Student: What surface does this nanobody cover on its target, a nitrogenase-associated protein from Hyphomicrobiales?
Target sequence: MANVIFYEKPGCASNARQKALLLASGHQVDARDLWREPWSAPSLRPFFGAKPVPEWFNAASPRVTSGEVNPDAVTPQAALVMMILDPGLIRRPLMRVGDHCESGFDPAAVRRWIGLAGAEAISDCCAMDAA
Starting nanobody: QVQLQESGGGLVQAGGSLRLSCAASGNTDNIYESGWYRQAPGKEREFVASISSDGTTNYADSVKGRFTISRDNAKNTVYLQMNSLKPEDTAVYYCAVVASDDGDEDNLTPYWGQGTQVTVSS

Co-folded model of the target and the binder:
């Protein structure tokens, strides 16, 4: 069981499903609005870790899909500058447990990190409901 | 610490032009990026244009060819020249900078202005 600070786009269906998976896995979720966090370069940088810069970006952002921002050509500092002014460029969610930070939601990685309920847990819930 | 003041907003007819100004004061020696963002009622704030310390400019696709960002370093002022204005350009326009308070390029912090209203009538 972990206390997960979860930076999201409020109302986003994908972020809501990810939070539901964390809650179903026995974790506590402290959801925060990604756009209301007073990001700075030092506060944002830890979420990206050793990932290459293109993996920091929300590929669905209109600025990325239009080609105005090319993640393959952006330096780490330029990426942080863009993202602290435009959180829509940040790959969501950003998650923190204690001093450990992650960006994006990969179920296999989250399972290894803090644990995540699988299909067996869902099946148990359905069996209980069928009574 | 950086303080920003926007000016130049107002009411203009479609097809018209406006020039927005953003005057920076305070600790302006370490500004790394300056930009303009806008927010229409009921919508999220969106990127308009930016200019980096090396002079590189970027524009949102919706304003390319119509808007030009520029900077006067002697006045610590960033401008947005807006031509061929459309009703969909109506929004509150915000100036923003990214700066280092201590000169350490790893310690970059955003600062925002209060906004200036631009209204484009048809």
């Amino acid at each position: 069981m972990a206390n997960v600070i979860f930076y999201e786009k409020p109302g986003c269906a994908s972020n809501a499903r990810q939070k539901a998976l964390l809650l179903a896995s026995g974790h506590q979720v402290d959801a925060r609005d990604l756009w209301r966090e007073p990001w700075s370069a030092p506060s944002l940088r830890p979420f990206f870790g050793a990932k290459p810069v293109p993996e920091w970006f929300n590929a669905a952002s209109p600025r990325v899909t239009s080609g105005e921002v090319n993640p393959d050509a952006v330096t780490p500092q330029a990426a942080l500058v863009m993202m602290i002014l435009d959180p829509g460029l940040i790959r969501r969610p950003l998650m923190r447990v204690g001093d450990h930070c992650e960006s994006g939601f990969d179920p296999a990685a989250v399972r290894r990190w803090i644990g995540l309920a699988g299909a067996e847990a869902i099946s148990d819930c359905c069996a209980m409901d069928a009574a | 610490q950086v303080q920003l003041q926007e000016s130049g907003g107002g009411l203009v007819q479609a097809g018209g032009s406006l020039r927005l100004s953003c005057a920076a004061s305070g600790n302006t020696d370490n500004i790394y990026e300056s930009g303009w963002y806008r927010q229409a009622p009921g919508k999220e704030r969106e990127f308009v244009a930016s200019i980096s310390s090396d002079g590189t400019t970027n524009y949102a696709d919706s304003v390319k060819g119509r808007f030009t960002i520029s900077r006067d370093n002697a006045k610590n002022t960033v401008y947005l020249q807006m031509n061929s204005l459309k009703p969909e350009d109506t929004a509150v326009y915000y100036c923003a900078v990214v700066a280092s308070d201590d000169g350490d390029e790893d310690n970059l912090t955003p600062y925002w202005g209060q906004g200036t209203q631009v209204t484009v009538s048809s």

Tutor: It covers a hydrophobic helical patch, the target's Val81, Ile84 and Leu85, with Gln77 and Ala41 to one side and Arg63, Glu68 and Lys9 further out. Numbering runs sequentially along each chain, with no antibody scheme. All structures and outcomes here are computed rather than measured, so real binding may differ.

Student: The first trial is L108A, in the binder's CDR3. Leu108 rests on the target's Gln77 and forms a backbone-to-backbone hydrogen bond with Ala41. What happens?

Tutor: The swap is predicted to diminish binding. Alanine keeps the hydrogen bond but loses the Gln77 packing, which in this setting seems to outweigh new contacts elsewhere. The starting design remains the current lead.

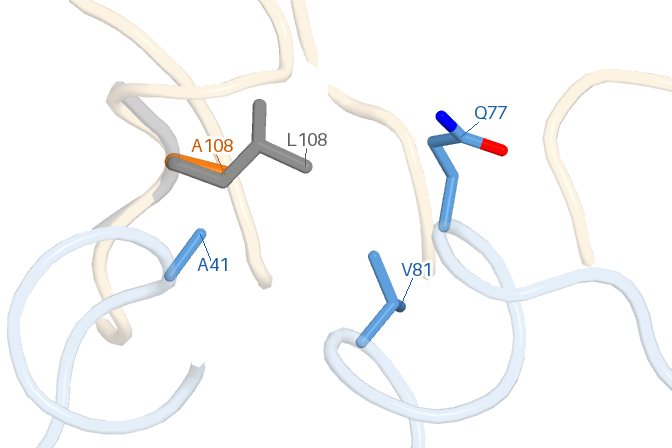
L108A beside the target's Ala41, Gln77 and Val81, with the old side chain gray, the new one orange and target residues blue. Only one of the repeated predictions is pictured each time, with dashes for its possible hydrogen bonds; the text goes by what most predictions agree on, which may be fewer bonds.

Student: And D106E? Asp106 in CDR3 only grazes the target's Ala41 and Pro42.

Tutor: Predicted binding is essentially unchanged, so the swap is dropped. Glutamate grazes the same pair, and the extra length apparently finds little to hold.

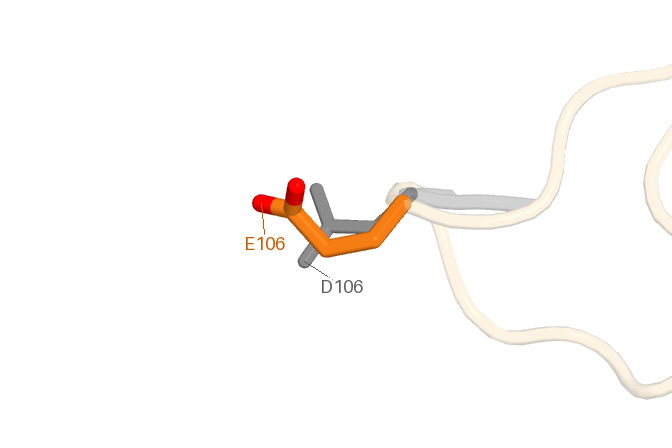
D106E, with no target residue close enough to draw.

Student: What about E105P with T109S, both in CDR3? Glu105's backbone hydrogen-bonds to the target's Gln77, and Thr109 brushes Ser40.

Tutor: Together they are computed to be favorable, and both enter the current lead. Pro105 keeps the backbone bond, Ser109 brushes Ser40 and Ile84, and the binder's Tyr32 now meets Gln77. Proline may steady the loop, but neither swap can be credited alone.

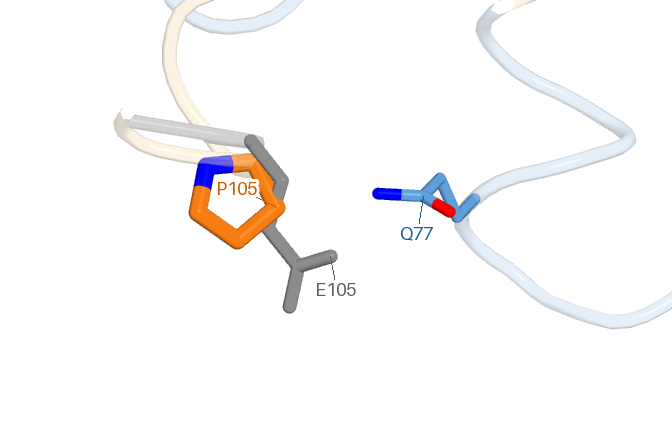
E105P beside the target's Gln77.

Student: Ala96, at the base of CDR3, sits against the target's Leu85. How does A96L fare?

Tutor: It is predicted to diminish binding sharply, and no reliable pose emerges. There is probably too little room for a leucine here.

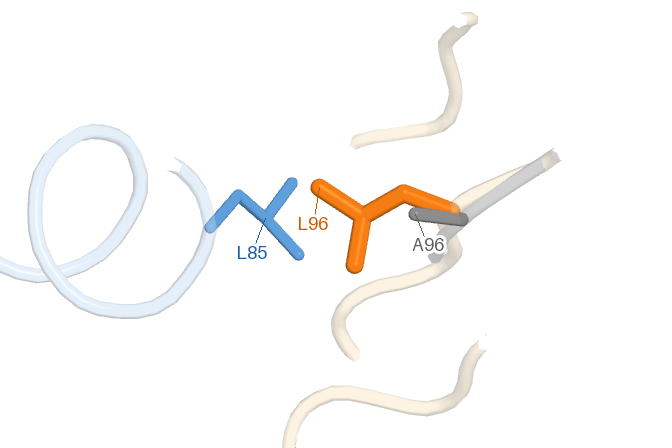
A96L laid onto the earlier pose, beside the target's Leu85.

Student: S109D next, where the serine lightly touches the target's Ser40 and Ile84?

Tutor: That is computed to be strongly unfavorable. Aspartate retains only the faint Ser40 contact. A charge may be costly at the edge of the hydrophobic patch.

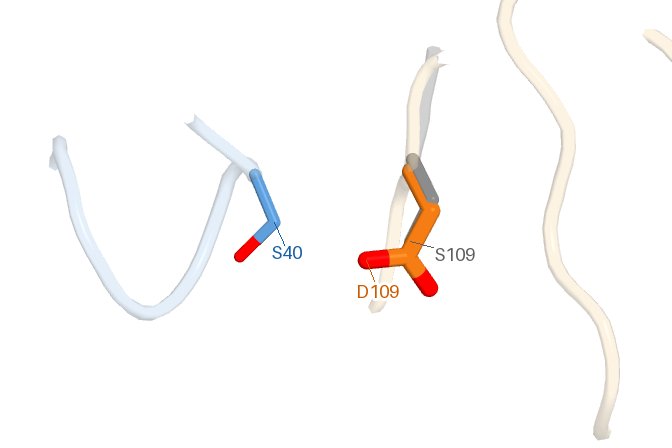
S109D beside the target's Ser40.

Student: Leu108 now lies against both Ala41 and Gln77 of the target, with its backbone bond intact. What does L108Q do?

Tutor: The swap is predicted to diminish binding greatly, leaving no dependable pose. My inference is that a polar amide fits poorly in this nook beside the helix.

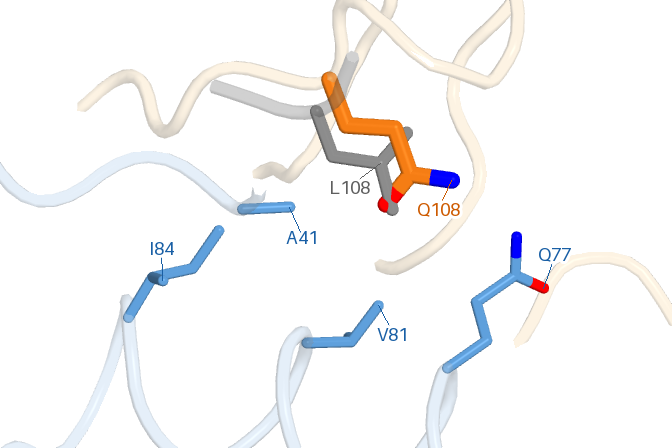
L108Q laid onto the earlier pose, among the target's Ala41, Gln77, Val81 and Ile84.

Student: And V98T? Val98 in CDR3 contacts the target's Val81, Ile84 and Leu85.

Tutor: It is computed to be highly unfavorable, with no trustworthy pose. Threonine has nearly valine's shape, so the likely trouble is a hydroxyl buried among hydrocarbon side chains without a partner.

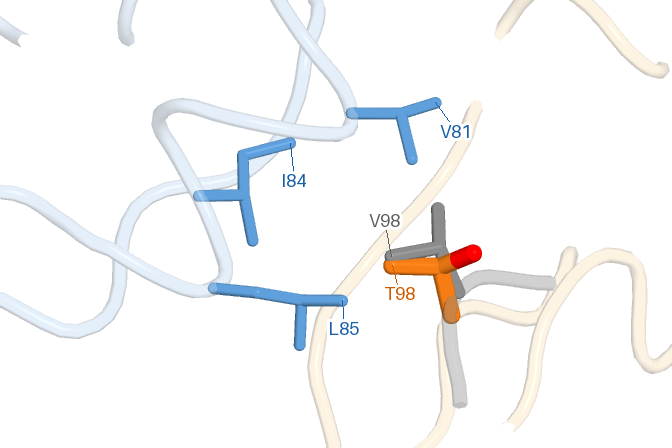
V98T beside the target's Val81, Ile84 and Leu85.

Student: In CDR2, Asn58 just reaches the target's Glu68. What comes of N58S?

Tutor: This one is predicted to boost binding and joins the current lead. Ser58 hydrogen-bonds to Glu68, probably because its short side chain places a donor where the carboxylate can use it.

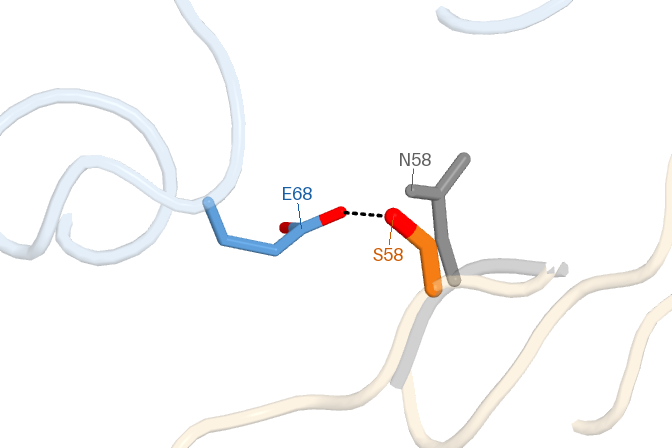
N58S beside the target's Glu68.

Student: How about Y32S with P110Y? Tyr32 in CDR1 leans on the target's Gln77, while Pro110 in CDR3 skims Trp39, Ile84 and Leu85.

Tutor: The pair is computed to be very unfavorable, and the complex has no convincing pose. Losing the ring at 32 could be responsible, as could replacing a compact, rigid proline with a bulky residue.

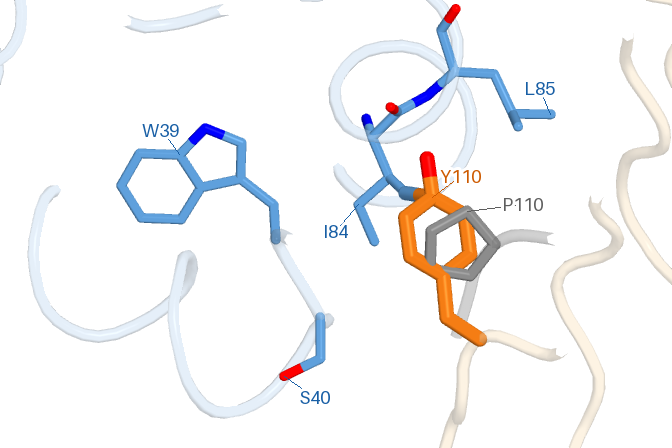
P110Y beside the target's Trp39, Ser40, Ile84 and Leu85.

Student: What does V98A do where valine meets the target's Val81, Ile84 and Leu85?

Tutor: It is predicted to boost binding, and the current lead takes it up. Ala98 still contacts Val81 and Leu85, though the binder's Tyr32, Ala96 and Leu108 each lose a contact. The contacts don't explain the gain. Taken with threonine, it suggests that being nonpolar matters more here than bulk.

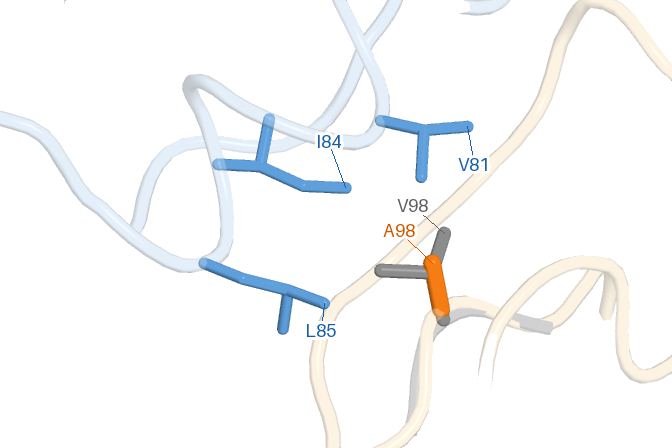
V98A beside the target's Val81, Ile84 and Leu85.

Student: And S109D on this new background, with the serine still skimming the target's Ser40 and Ile84?

Tutor: Again it is computed to be strongly unfavorable. The pose shifts, leaving Asp109 just touching Val81. The binder's Glu44 loses its salt bridge to Lys9, and Phe47 and Ser58 both let go of Glu68. The charge seems hard to accommodate in either setting.

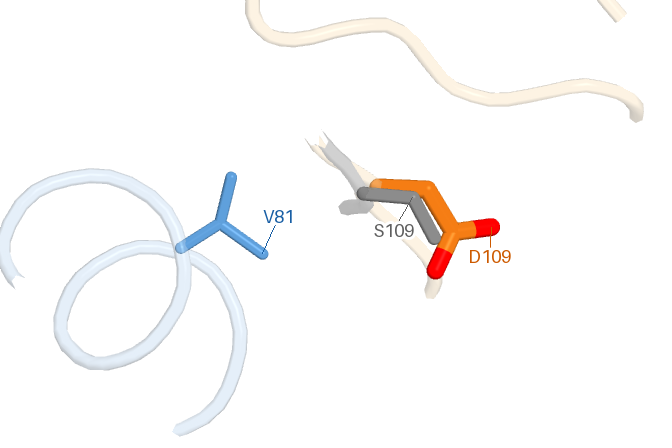
S109D beside the target's Val81, with the old binder laid onto the new pose.

Student: Ser58 hydrogen-bonds to the target's Glu68. What about S58K?

Tutor: The swap is computed to be about neutral, so serine stays. Lysine lies along Glu68 and bonds to its backbone without forming a salt bridge, apparently trading one useful contact for another.

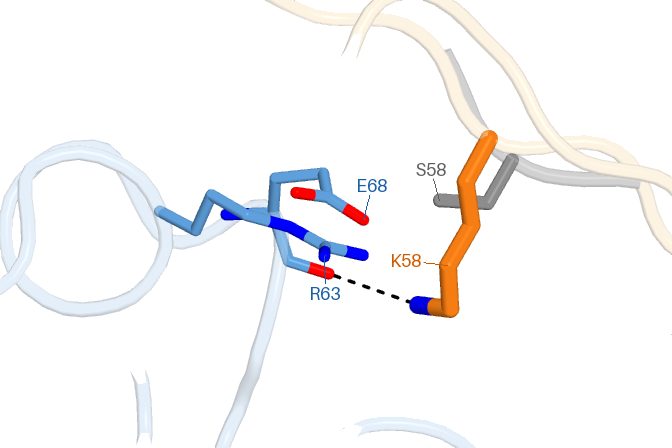
S58K beside the target's Arg63 and Glu68.

Student: Then E33F with P105S? Glu33 in CDR1 rests on the target's Val81, and Pro105 has its backbone bond to Gln77.

Tutor: A large drop in binding is predicted. Phe33 only skims Val81 and Leu85, and Ser105 loses the Gln77 bond. The binder's Leu108 gains Val81, but its Glu44 and Phe47 part from Lys9 and Glu68. An awkward ring or a looser loop could be the cause.

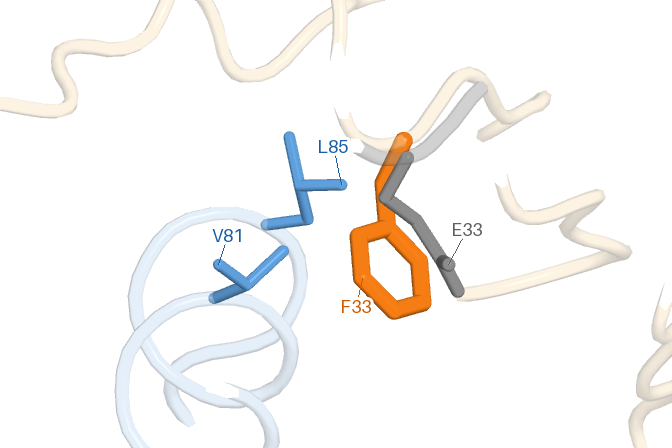
E33F beside the target's Val81 and Leu85.

Student: How do Y59D and N107Y fare together? Tyr59 in CDR2 grazes the target's Glu68, and Asn107 in CDR3 grazes Pro42.

Tutor: They are computed to be unfavorable. Tyr107 settles against Pro42, while Asp59 stays on the fringe of Glu68. Like charges might repel there, but this trial can't separate the swaps.

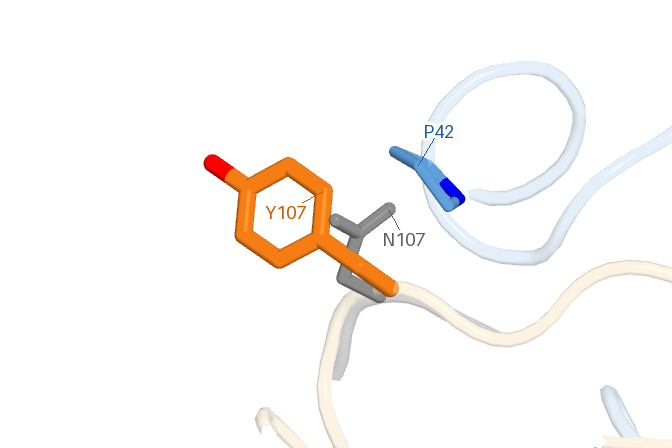
N107Y, paired here with Y59D, beside the target's Pro42.

Student: And N107Y alone, from that same light touch on the target's Pro42?

Tutor: It too is predicted to diminish binding, so it could account for the pair's result. The ring again lies on Pro42, and the contacts don't reveal why that costs anything.

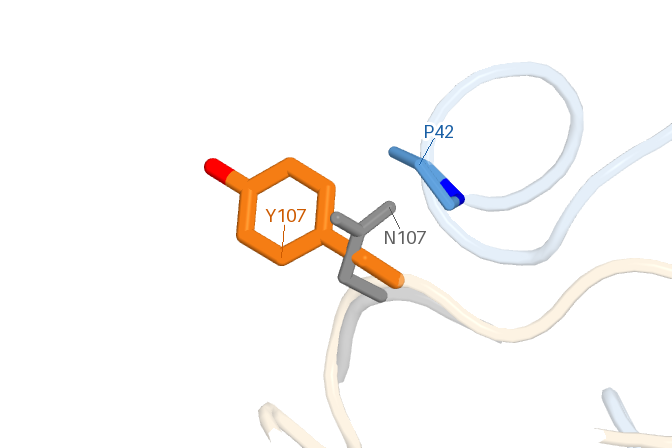
N107Y alone beside the target's Pro42.

Student: What does L108A do on the current lead? Leu108 rests on the target's Gln77 and keeps its backbone bond to Ala41.

Tutor: This time it is computed to be favorable, and it is kept. The Ala41 bond survives. The binder's Tyr32 reaches Val81, while Tyr59's backbone hydrogen-bonds to Glu68 and Lys64 forms a salt bridge with it. Phe47 loses Glu68, Pro105 its Gln77 bond, and Pro110 its hold on Ile84. With the intervening swaps in place, a smaller side chain may let the nanobody settle differently.

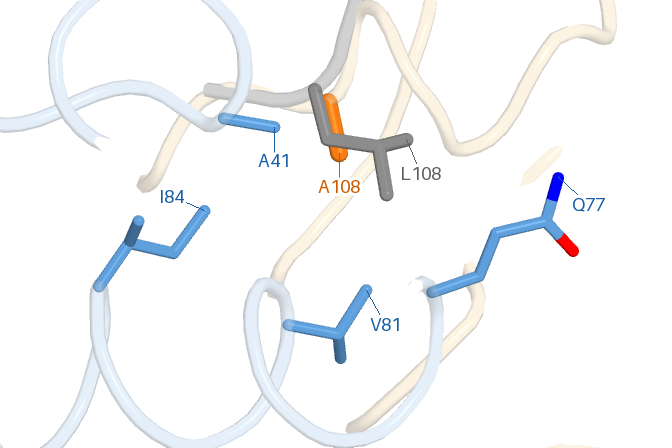
L108A among the target's Ala41, Gln77, Val81 and Ile84.

Student: And T57R with P110I? Thr57 in CDR2 brushes the target's Glu68, and Pro110 now sits on Trp39.

Tutor: The combination is predicted to diminish binding severely. Arg57 still only brushes Glu68, and Ile110 moves to Leu85. The binder's Tyr37 and Ser58 gain hydrogen bonds, but Tyr59 loses its bond to Glu68, Ala98 loses Val81 and Trp112 loses Leu85. Isoleucine may disturb the central packing, though its effect isn't isolated.

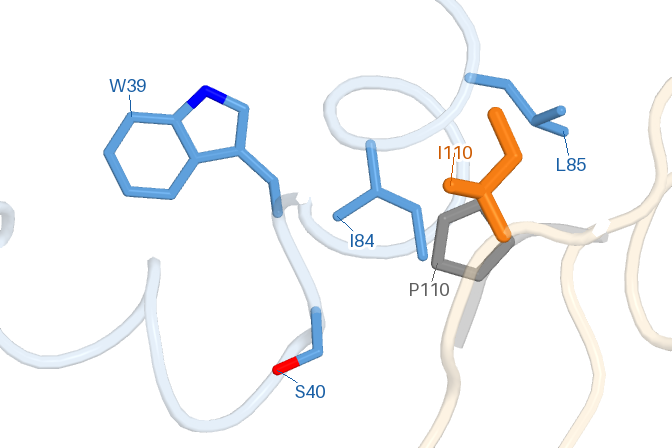
P110I beside the target's Trp39, Ser40, Ile84 and Leu85.

Student: Which design comes out best overall?

Tutor: The one carrying N58S, V98A, E105P, L108A and T109S. It is predicted to bind far better than the start, with a confidently modelled interface.
Its sequence: QVQLQESGGGLVQAGGSLRLSCAASGNTDNIYESGWYRQAPGKEREFVASISSDGTTSYADSVKGRFTISRDNAKNTVYLQMNSLKPEDTAVYYCAVAASDDGDPDNASPYWGQGTQVTVSS

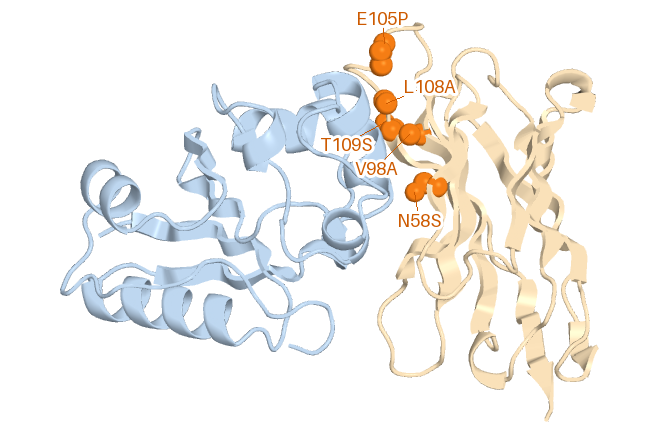
The final complex, with the target pale blue, the binder pale orange and side chains that differ from the start as orange spheres.

Student: So what does this target want from a binder?

Tutor: The predictions favor close, largely nonpolar cover for its Val81, Ile84 and Leu85. The binder supplies this through a small Ala98, surrounded by Tyr32, Glu33 and the framework's Tyr37 and Trp112.

Around that core, the target's Glu68 takes hydrogen bonds from Ser58 and Tyr59's backbone, plus a salt bridge from Lys64, while Phe47 covers Arg63. In CDR3, Pro105 rests on Gln77, Asp106 hydrogen-bonds to it, and Pro110 sits on Trp39. Position 108 bonds to Ala41 through its backbone and favors a nonpolar side chain, with alanine preferred only on the later background.

The predictions argue against leucine at binder position 96, polar residues like threonine at 98 or glutamine at 108, aspartate at 109 and tyrosine at 107. They also lean toward keeping both prolines, though those are replaced only in paired swaps.